Substitutions in a minibinder against a bacterial FeoA-like protein

The target was a bacterial protein containing a ferrous iron transporter FeoA-like domain. Its binding site combined two helical segments with neighboring strands and a short loop.

Target sequence: MMMPLTMANEGEANVIKRIGGKEEVRLFLEKLGFVVGGTVTVVSTNDGNMIVNVKDSRVAIGKDMANKIMV

Starting 80-residue minibinder: SMSAEEELDKLFRKVIAEPNKYPELKKEAVRFVKEAAKDEEDRRKLKELVKLFKFGAPFYSGRIRENLQELLDELQEILD

A model of the two together, with the target as the first chain:
């Protein structure tokens, strides 16, 4: 069963199973390093933004964007 | 060697990841784009990257969103 990244526990590595949203959303998330089959780990969550590790980089994404990433 | 698009992408990622360093990162990004935009092909690619991040910026909140929107508006003016 998939869950949005916003529901993931901090420190746990998750595999991205699907990226939702329209093409522009998917292109933006792909530019940031989020791809199906890739690994993402939530580092912290603050006031509508999430800091994650993806492709060995620390990336921030807004909560609405994170809801499009299913793990 | 890293392309102009890759260099600016890296700077945008730092702006997002390190909002406390934004004043210095903004100056670096503006300086980079002014020089890189002299090449017509680089200018075109930088415009596309700016457009993509302008689409993404409203999905952020707080200082990150404010910083991105300010920077991207300024870069758009340079590239136009």
């Amino acid at each position: 069963m998939m869950m949005p990244l916003t529901m993931a526990n901090e420190g746990e590595a998750n595999v991205i199973k699907r990226i939702g949203g329209k093409e522009e959303v998917r292109l933006f998330l792909e530019k940031l390093g989020f791809v199906v089959g890739g690994t993402v780990t939530v580092v912290s969550t603050n006031d509508g933004n999430m800091i994650v590790n993806v492709k060995d980089s620390r990336v921030a994404i807004g909560k609405d964007m994170a809801n499009k990433i299913m793990v | 060697s890293m392309s102009a698009e890759e260099e600016l992408d890296k700077l945008f990622r730092k702006v997002i990841a390190e909002p406390n360093k934004y004043p210095e990162l903004k100056k670096e990004a503006v300086r980079f784009v002014k020089e890189a935009a002299k090449d017509e092909e680089d200018r075109r690619k930088l415009k596309e990257l700016v457009k993509l991040f302008k689409f993404g910026a409203p999905f952020y909140s707080g200082r990150i969103r404010e910083n991105l929107q300010e920077l991207l508006d300024e870069l758009q003016e340079i590239l136009d």

All structures, and all gains, losses and unchanged outcomes, were computed rather than measured.

In the starting model, binder helix 1 ran past target K31, L32 and A60. On binder helix 3, L52 and F53 lay against target F28 and K31, F55 against target E24 and V25, and F59 against target M65. In the following loop, binder Y60 and S61 hydrogen-bonded to target A60 and N49, respectively. Each trial modified the best design so far, called the baseline, and was compared with it. All substitutions were in the binder.

Trial 1 combined A17Y and S61H and ranked about level with the baseline. On helix 1, A17 had only grazed target R58, whereas tyrosine hydrogen-bonded to it and lay against both it and target I51. H61 preserved the loop's contact with target G48 and its backbone hydrogen bond to target N49. The added contacts brought no evident net benefit, and neither substitution was kept.

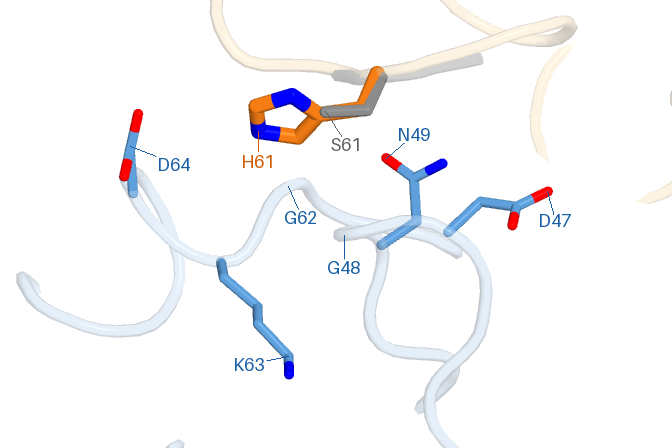
Binder S61H near target G48, N49 and G62, with the old side chain in gray, the new one in orange and target residues in blue. Only one of the repeated predictions is pictured each time, with dashes for its possible hydrogen bonds; the text counts only contacts that most of the models share.

Trial 2, F12Y with R13K in helix 1, was predicted to boost binding. F12 had made no consistent contact, but Y12 reached target F28 and L32. K13 still touched L32 but lacked arginine's hydrogen bonds to the backbone of target K31 and L32, and binder F53 lost contact with F28 and L32. Tyrosine's coverage of this hydrophobic patch may have outweighed those losses, although neither substitution was tested alone. Both entered the baseline.

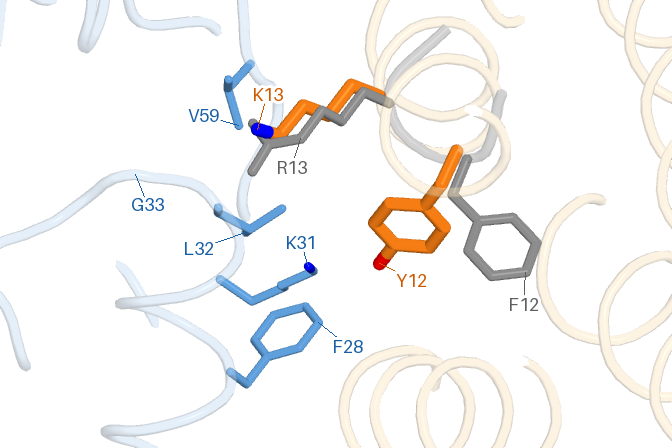
Binder F12Y and R13K beside target F28, K31 and L32.

In trial 3, F55R and Y60Q together ranked far lower and were discarded. Binder F55 had covered target E24, V25 and F28, while Y60 had rested on target A60 and I61 and hydrogen-bonded to the A60 backbone. The variant could not be placed reliably on the target. Replacing both rings with flexible polar chains probably removed important packing, but their effects could not be separated.

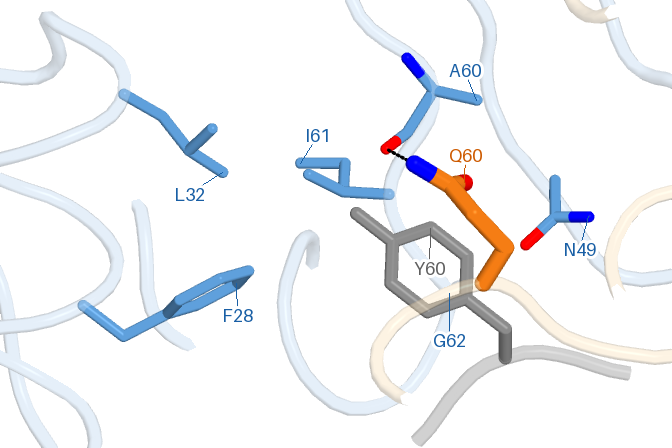
Binder Y60Q with target F28, A60 and I61.

Trial 4 introduced Y60F alone, which was predicted to destabilize the complex severely. No dependable binding arrangement emerged, and tyrosine was retained. Phenylalanine keeps the ring and lacks only the hydroxyl, suggesting that the hydrogen bond to the target A60 backbone anchored this binder loop against the strand.

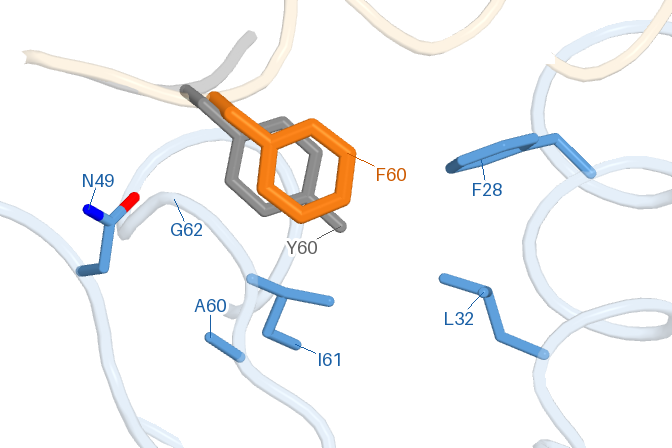
Binder Y60F near target A60, I61 and G62.

With I64K in trial 5, the design was expected to be a much weaker binder. The isoleucine, on helix 4, had leaned against target N49, while the variant's position on the target was uncertain. A long, charged side chain may have been difficult to fit and keep hydrated beside the target strand. The baseline was unchanged.

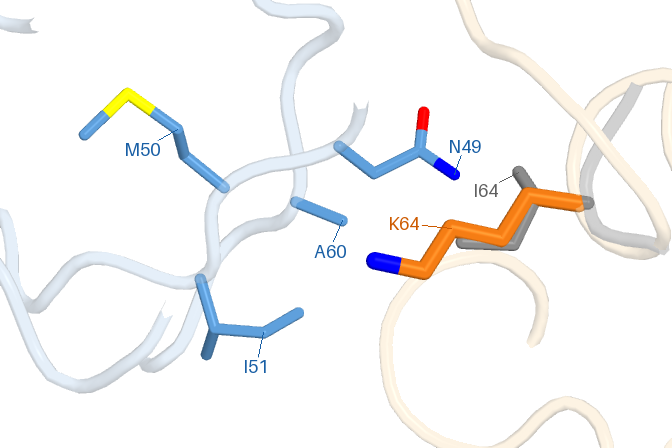
Binder I64K near target N49, I51 and A60, with the variant superimposed on the earlier design's pose.

Trial 6 paired L11M with G56F and ranked lower. Position 11 on helix 1 made no lasting target contact with either side chain. On helix 3, G56 had scarcely reached target F28, whereas F56 contacted target E24, V25 and F28. Binder F55 meanwhile lost E24 and V25, and target K31 lost its contact with binder L49 but gained a salt bridge with binder D9. The new ring may have competed with its neighbor, though L11M could also have contributed. Neither was kept.

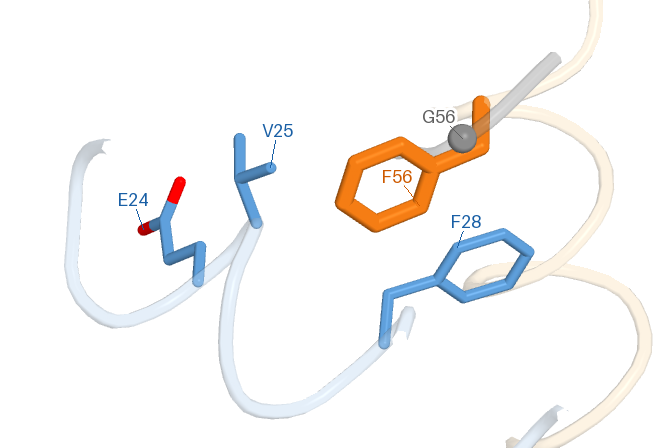
Binder G56F beside target E24, V25 and F28.

G56P, in trial 7, was predicted to diminish binding sharply and was set aside. The model gave no trustworthy placement to compare with glycine's light touch on target F28. Proline lacks a backbone amide hydrogen and may have distorted helix 3. Taken with the previous trial, this suggested a position with little tolerance for added bulk or altered backbone geometry.

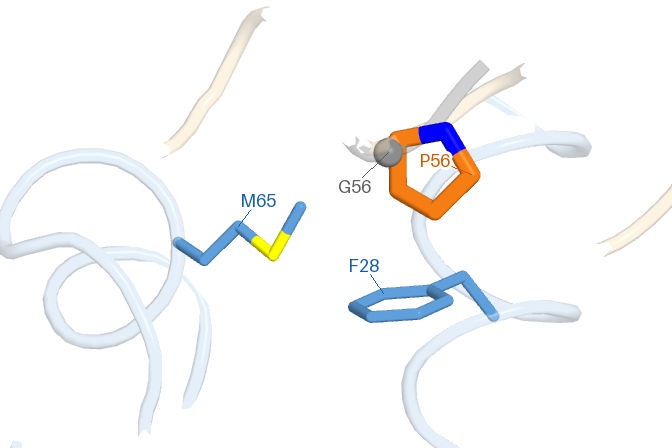
Binder G56P with target F28 and M65.

Trial 8 made the substitution I64V, and the design ranked far higher. Where isoleucine had pressed against target N49, valine only brushed target D47 and N49, and neighboring binder R63 gained a backbone hydrogen bond to D47. Shortening the side chain while keeping it nonpolar may have let this segment settle against the target loop, consistent with the poor result for the longer lysine. V64 was carried forward.

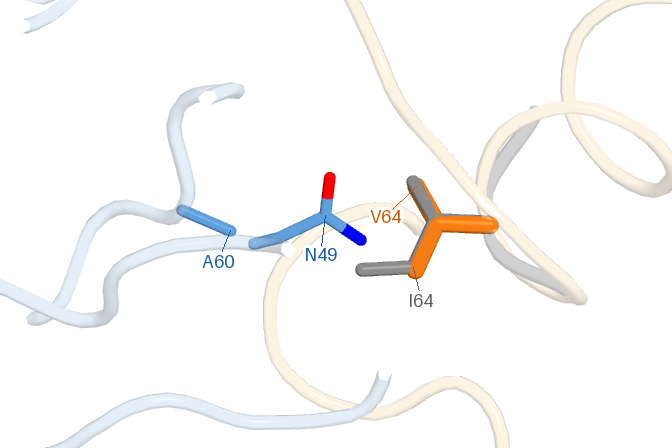
Binder I64V near target N49 and A60.

In trial 9, P19T was predicted to destabilize the complex greatly. The loop proline had made marginal contact with target N46, and threonine had no regular partner. Elsewhere, binder L52 lost contact with target L27, and binder S61 with target G48. The local contact seemed too slight to explain the result, so proline's rigidity may have helped to hold the binder's shape. P19 stayed.

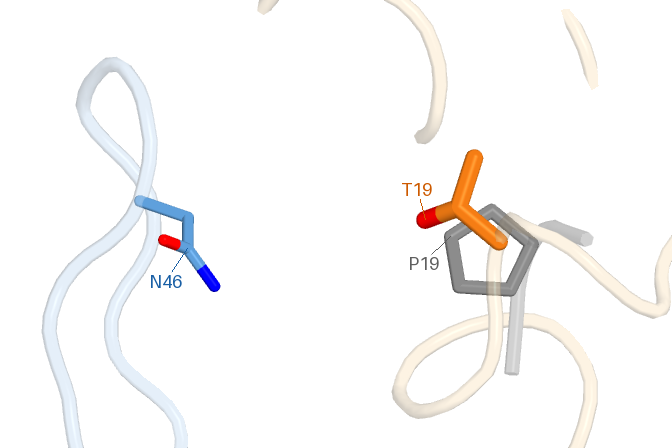
Binder P19T beside target N46.

Trial 10 tested F55Y, which ranked far below the baseline and was dropped. Tyrosine maintained the helix 3 contacts with target E24 and V25 but not that with target F28. The added hydroxyl may have been poorly accommodated or shifted the ring, although this modest change in contacts did not fully explain so large a decline.

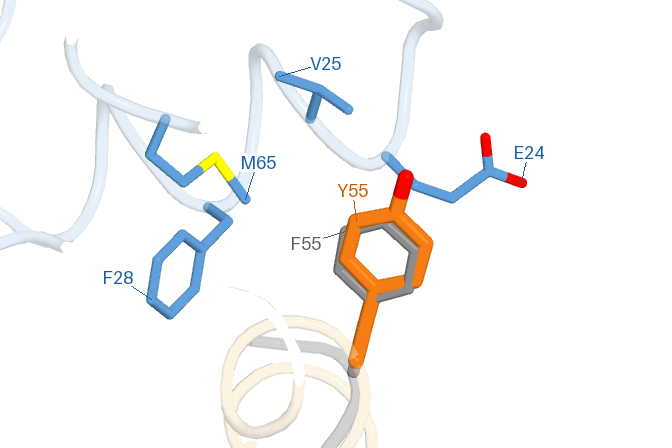
Binder F55Y with target E24, V25 and F28.

The I16A variant of trial 11 was expected to be a stronger binder. Isoleucine on helix 1 had sat against target A60, which alanine hardly reached. Binder K13 gained contact with target V59, while binder Y12 lost target F28 and binder R63 lost its hydrogen bond to target D47. The smaller residue may have eased the helix's fit against the strand, though the contacts alone did not account for the gain. A16 joined the baseline.

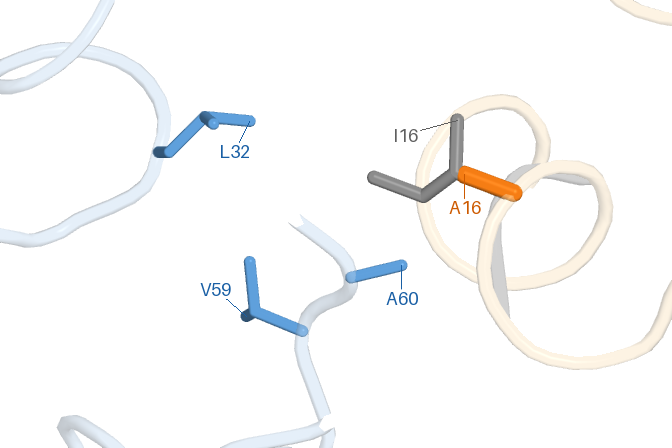
Binder I16A near target L32, V59 and A60.

Trial 12 combined A16M with Y60F and was predicted to diminish binding greatly. M16 reached target V59 and A60, and helix 1 gained contacts with target F28, L32 and R58, although binder D9 lost target K31. F60 preserved tyrosine's packing against target F28, A60 and I61 but lacked its hydrogen bond to the A60 backbone. Given trial 4, the missing hydroxyl was a plausible cause, while methionine's own effect remained unresolved. Neither substitution was adopted.

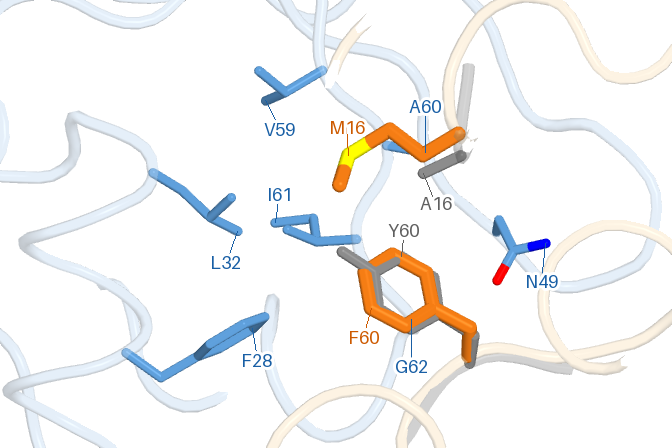
Binder A16M and Y60F with target F28, V59, A60 and I61.

F55K ranked far lower in trial 13. Lysine stayed against target E24 and formed a salt bridge with it, but gave up phenylalanine's contact with target V25. Binder Y12 and F53 picked up target F28, and binder F59 reached V25. Neither these contacts nor the charge pairing appeared to compensate for the nonpolar ring, and F55 was retained.

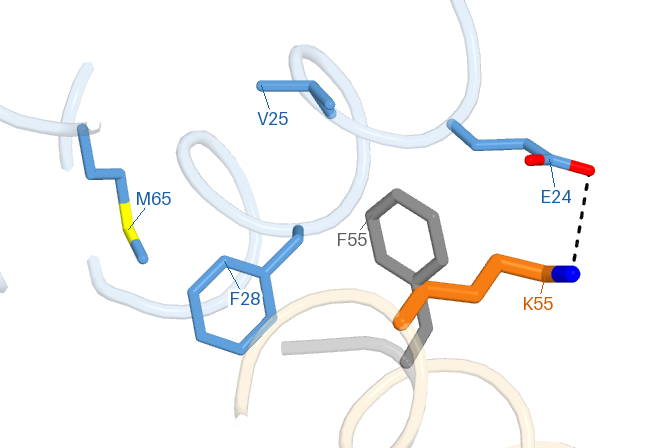
Binder F55K beside target E24, V25 and F28.

For trial 14, F59I was predicted to destabilize the complex markedly. Phenylalanine on helix 3 had lain against target M65, a favorable type of pairing between an aromatic ring and a sulfur-containing chain. The variant had no reliably modelled bound position and was not kept. Isoleucine is also hydrophobic, so its shorter reach or its branching near the backbone was the likelier problem.

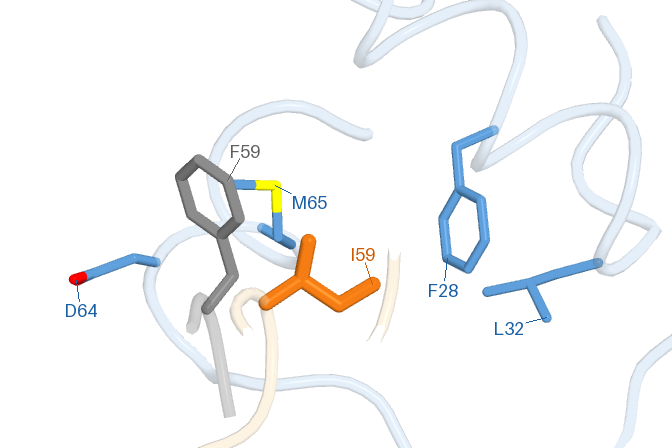
Binder F59I near target F28, D64 and M65.

Trial 15 introduced F55Q, giving what was expected to be a far weaker binder. Glutamine touched target E24 but lost target V25, and binder Y12, F53 and F59 gained the same contacts as with F55K. Every replacement at position 55 had added polarity, suggesting that this part of the target helix preferred a wholly nonpolar ring. The baseline stood.

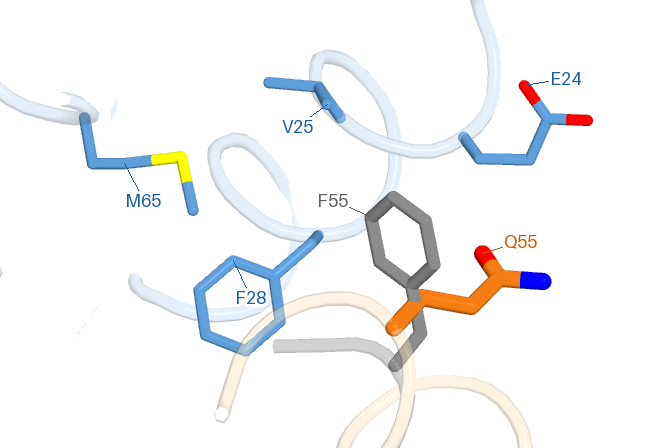
Binder F55Q with target E24, V25 and F28.

In trial 16, L49I and L52T on helix 3 ranked lower together. I49 kept leucine's contact with target K31, whereas T52 held target F28 but no longer reached K31, which gained a salt bridge with binder D9. Reduced coverage of the lysine's nonpolar stem could explain the decline, as could placing two β-branched residues in a helix. Their contributions were not isolated, and both leucines remained.

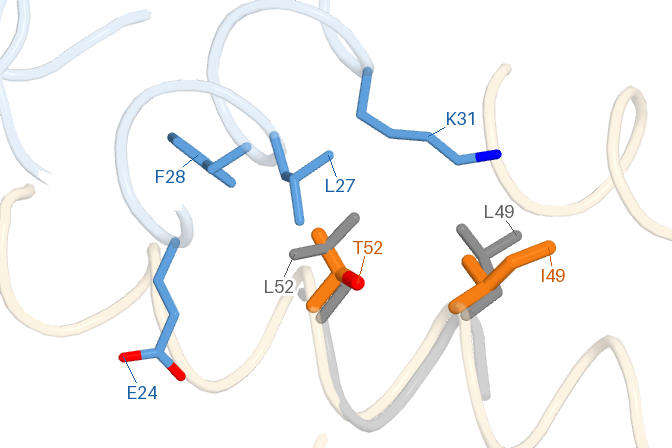
Binder L49I and L52T beside target L27, F28 and K31.

Trial 17, F59K, was predicted to diminish binding and was not carried forward. Like phenylalanine, lysine contacted target M65. Binder K13 also gained a hydrogen bond to the target L32 backbone, and binder F53 a contact with target F28. The penalty was smaller than for isoleucine, perhaps because lysine's long, unbranched chain could partly reproduce the ring's reach.

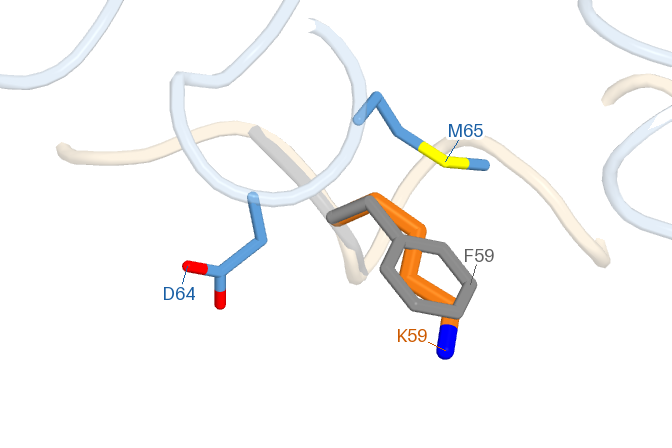
Binder F59K near target D64 and M65.

The best design overall came from trial 11 and carried F12Y, R13K, I16A and I64V. It ranked far higher than the starting design, and its interface was predicted with confidence.

Final sequence: SMSAEEELDKLYKKVAAEPNKYPELKKEAVRFVKEAAKDEEDRRKLKELVKLFKFGAPFYSGRVRENLQELLDELQEILD

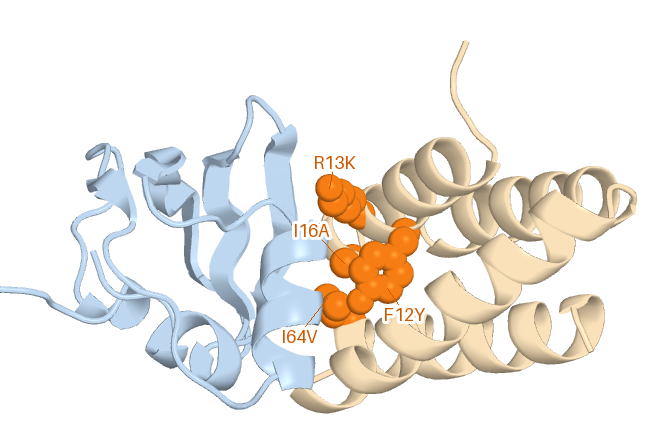
The whole final complex, with the target in pale blue, the binder in pale orange and side chains that differ from the start as orange spheres.

The predictions favored a binder built around three aromatic residues: F55 against target E24 and V25, F59 against target M65, and Y60 against target F28, A60 and I61, with its hydroxyl bonded to the A60 backbone. Around them, binder L49, L52 and F53 covered the target helix at F28 and K31, the Y12 and K13 pair met target L32, and the backbone of binder S61 bonded to target N49. Facing the target strands, smaller nonpolar side chains were preferred, with alanine at binder position 16 and valine at 64. The predictions also favored keeping binder P19 and G56, despite their minimal contacts. They disfavored added polarity at binder position 55, even with a salt bridge, as well as loss of the ring at 59, loss of the hydroxyl at 60 and a long, charged side chain at 64.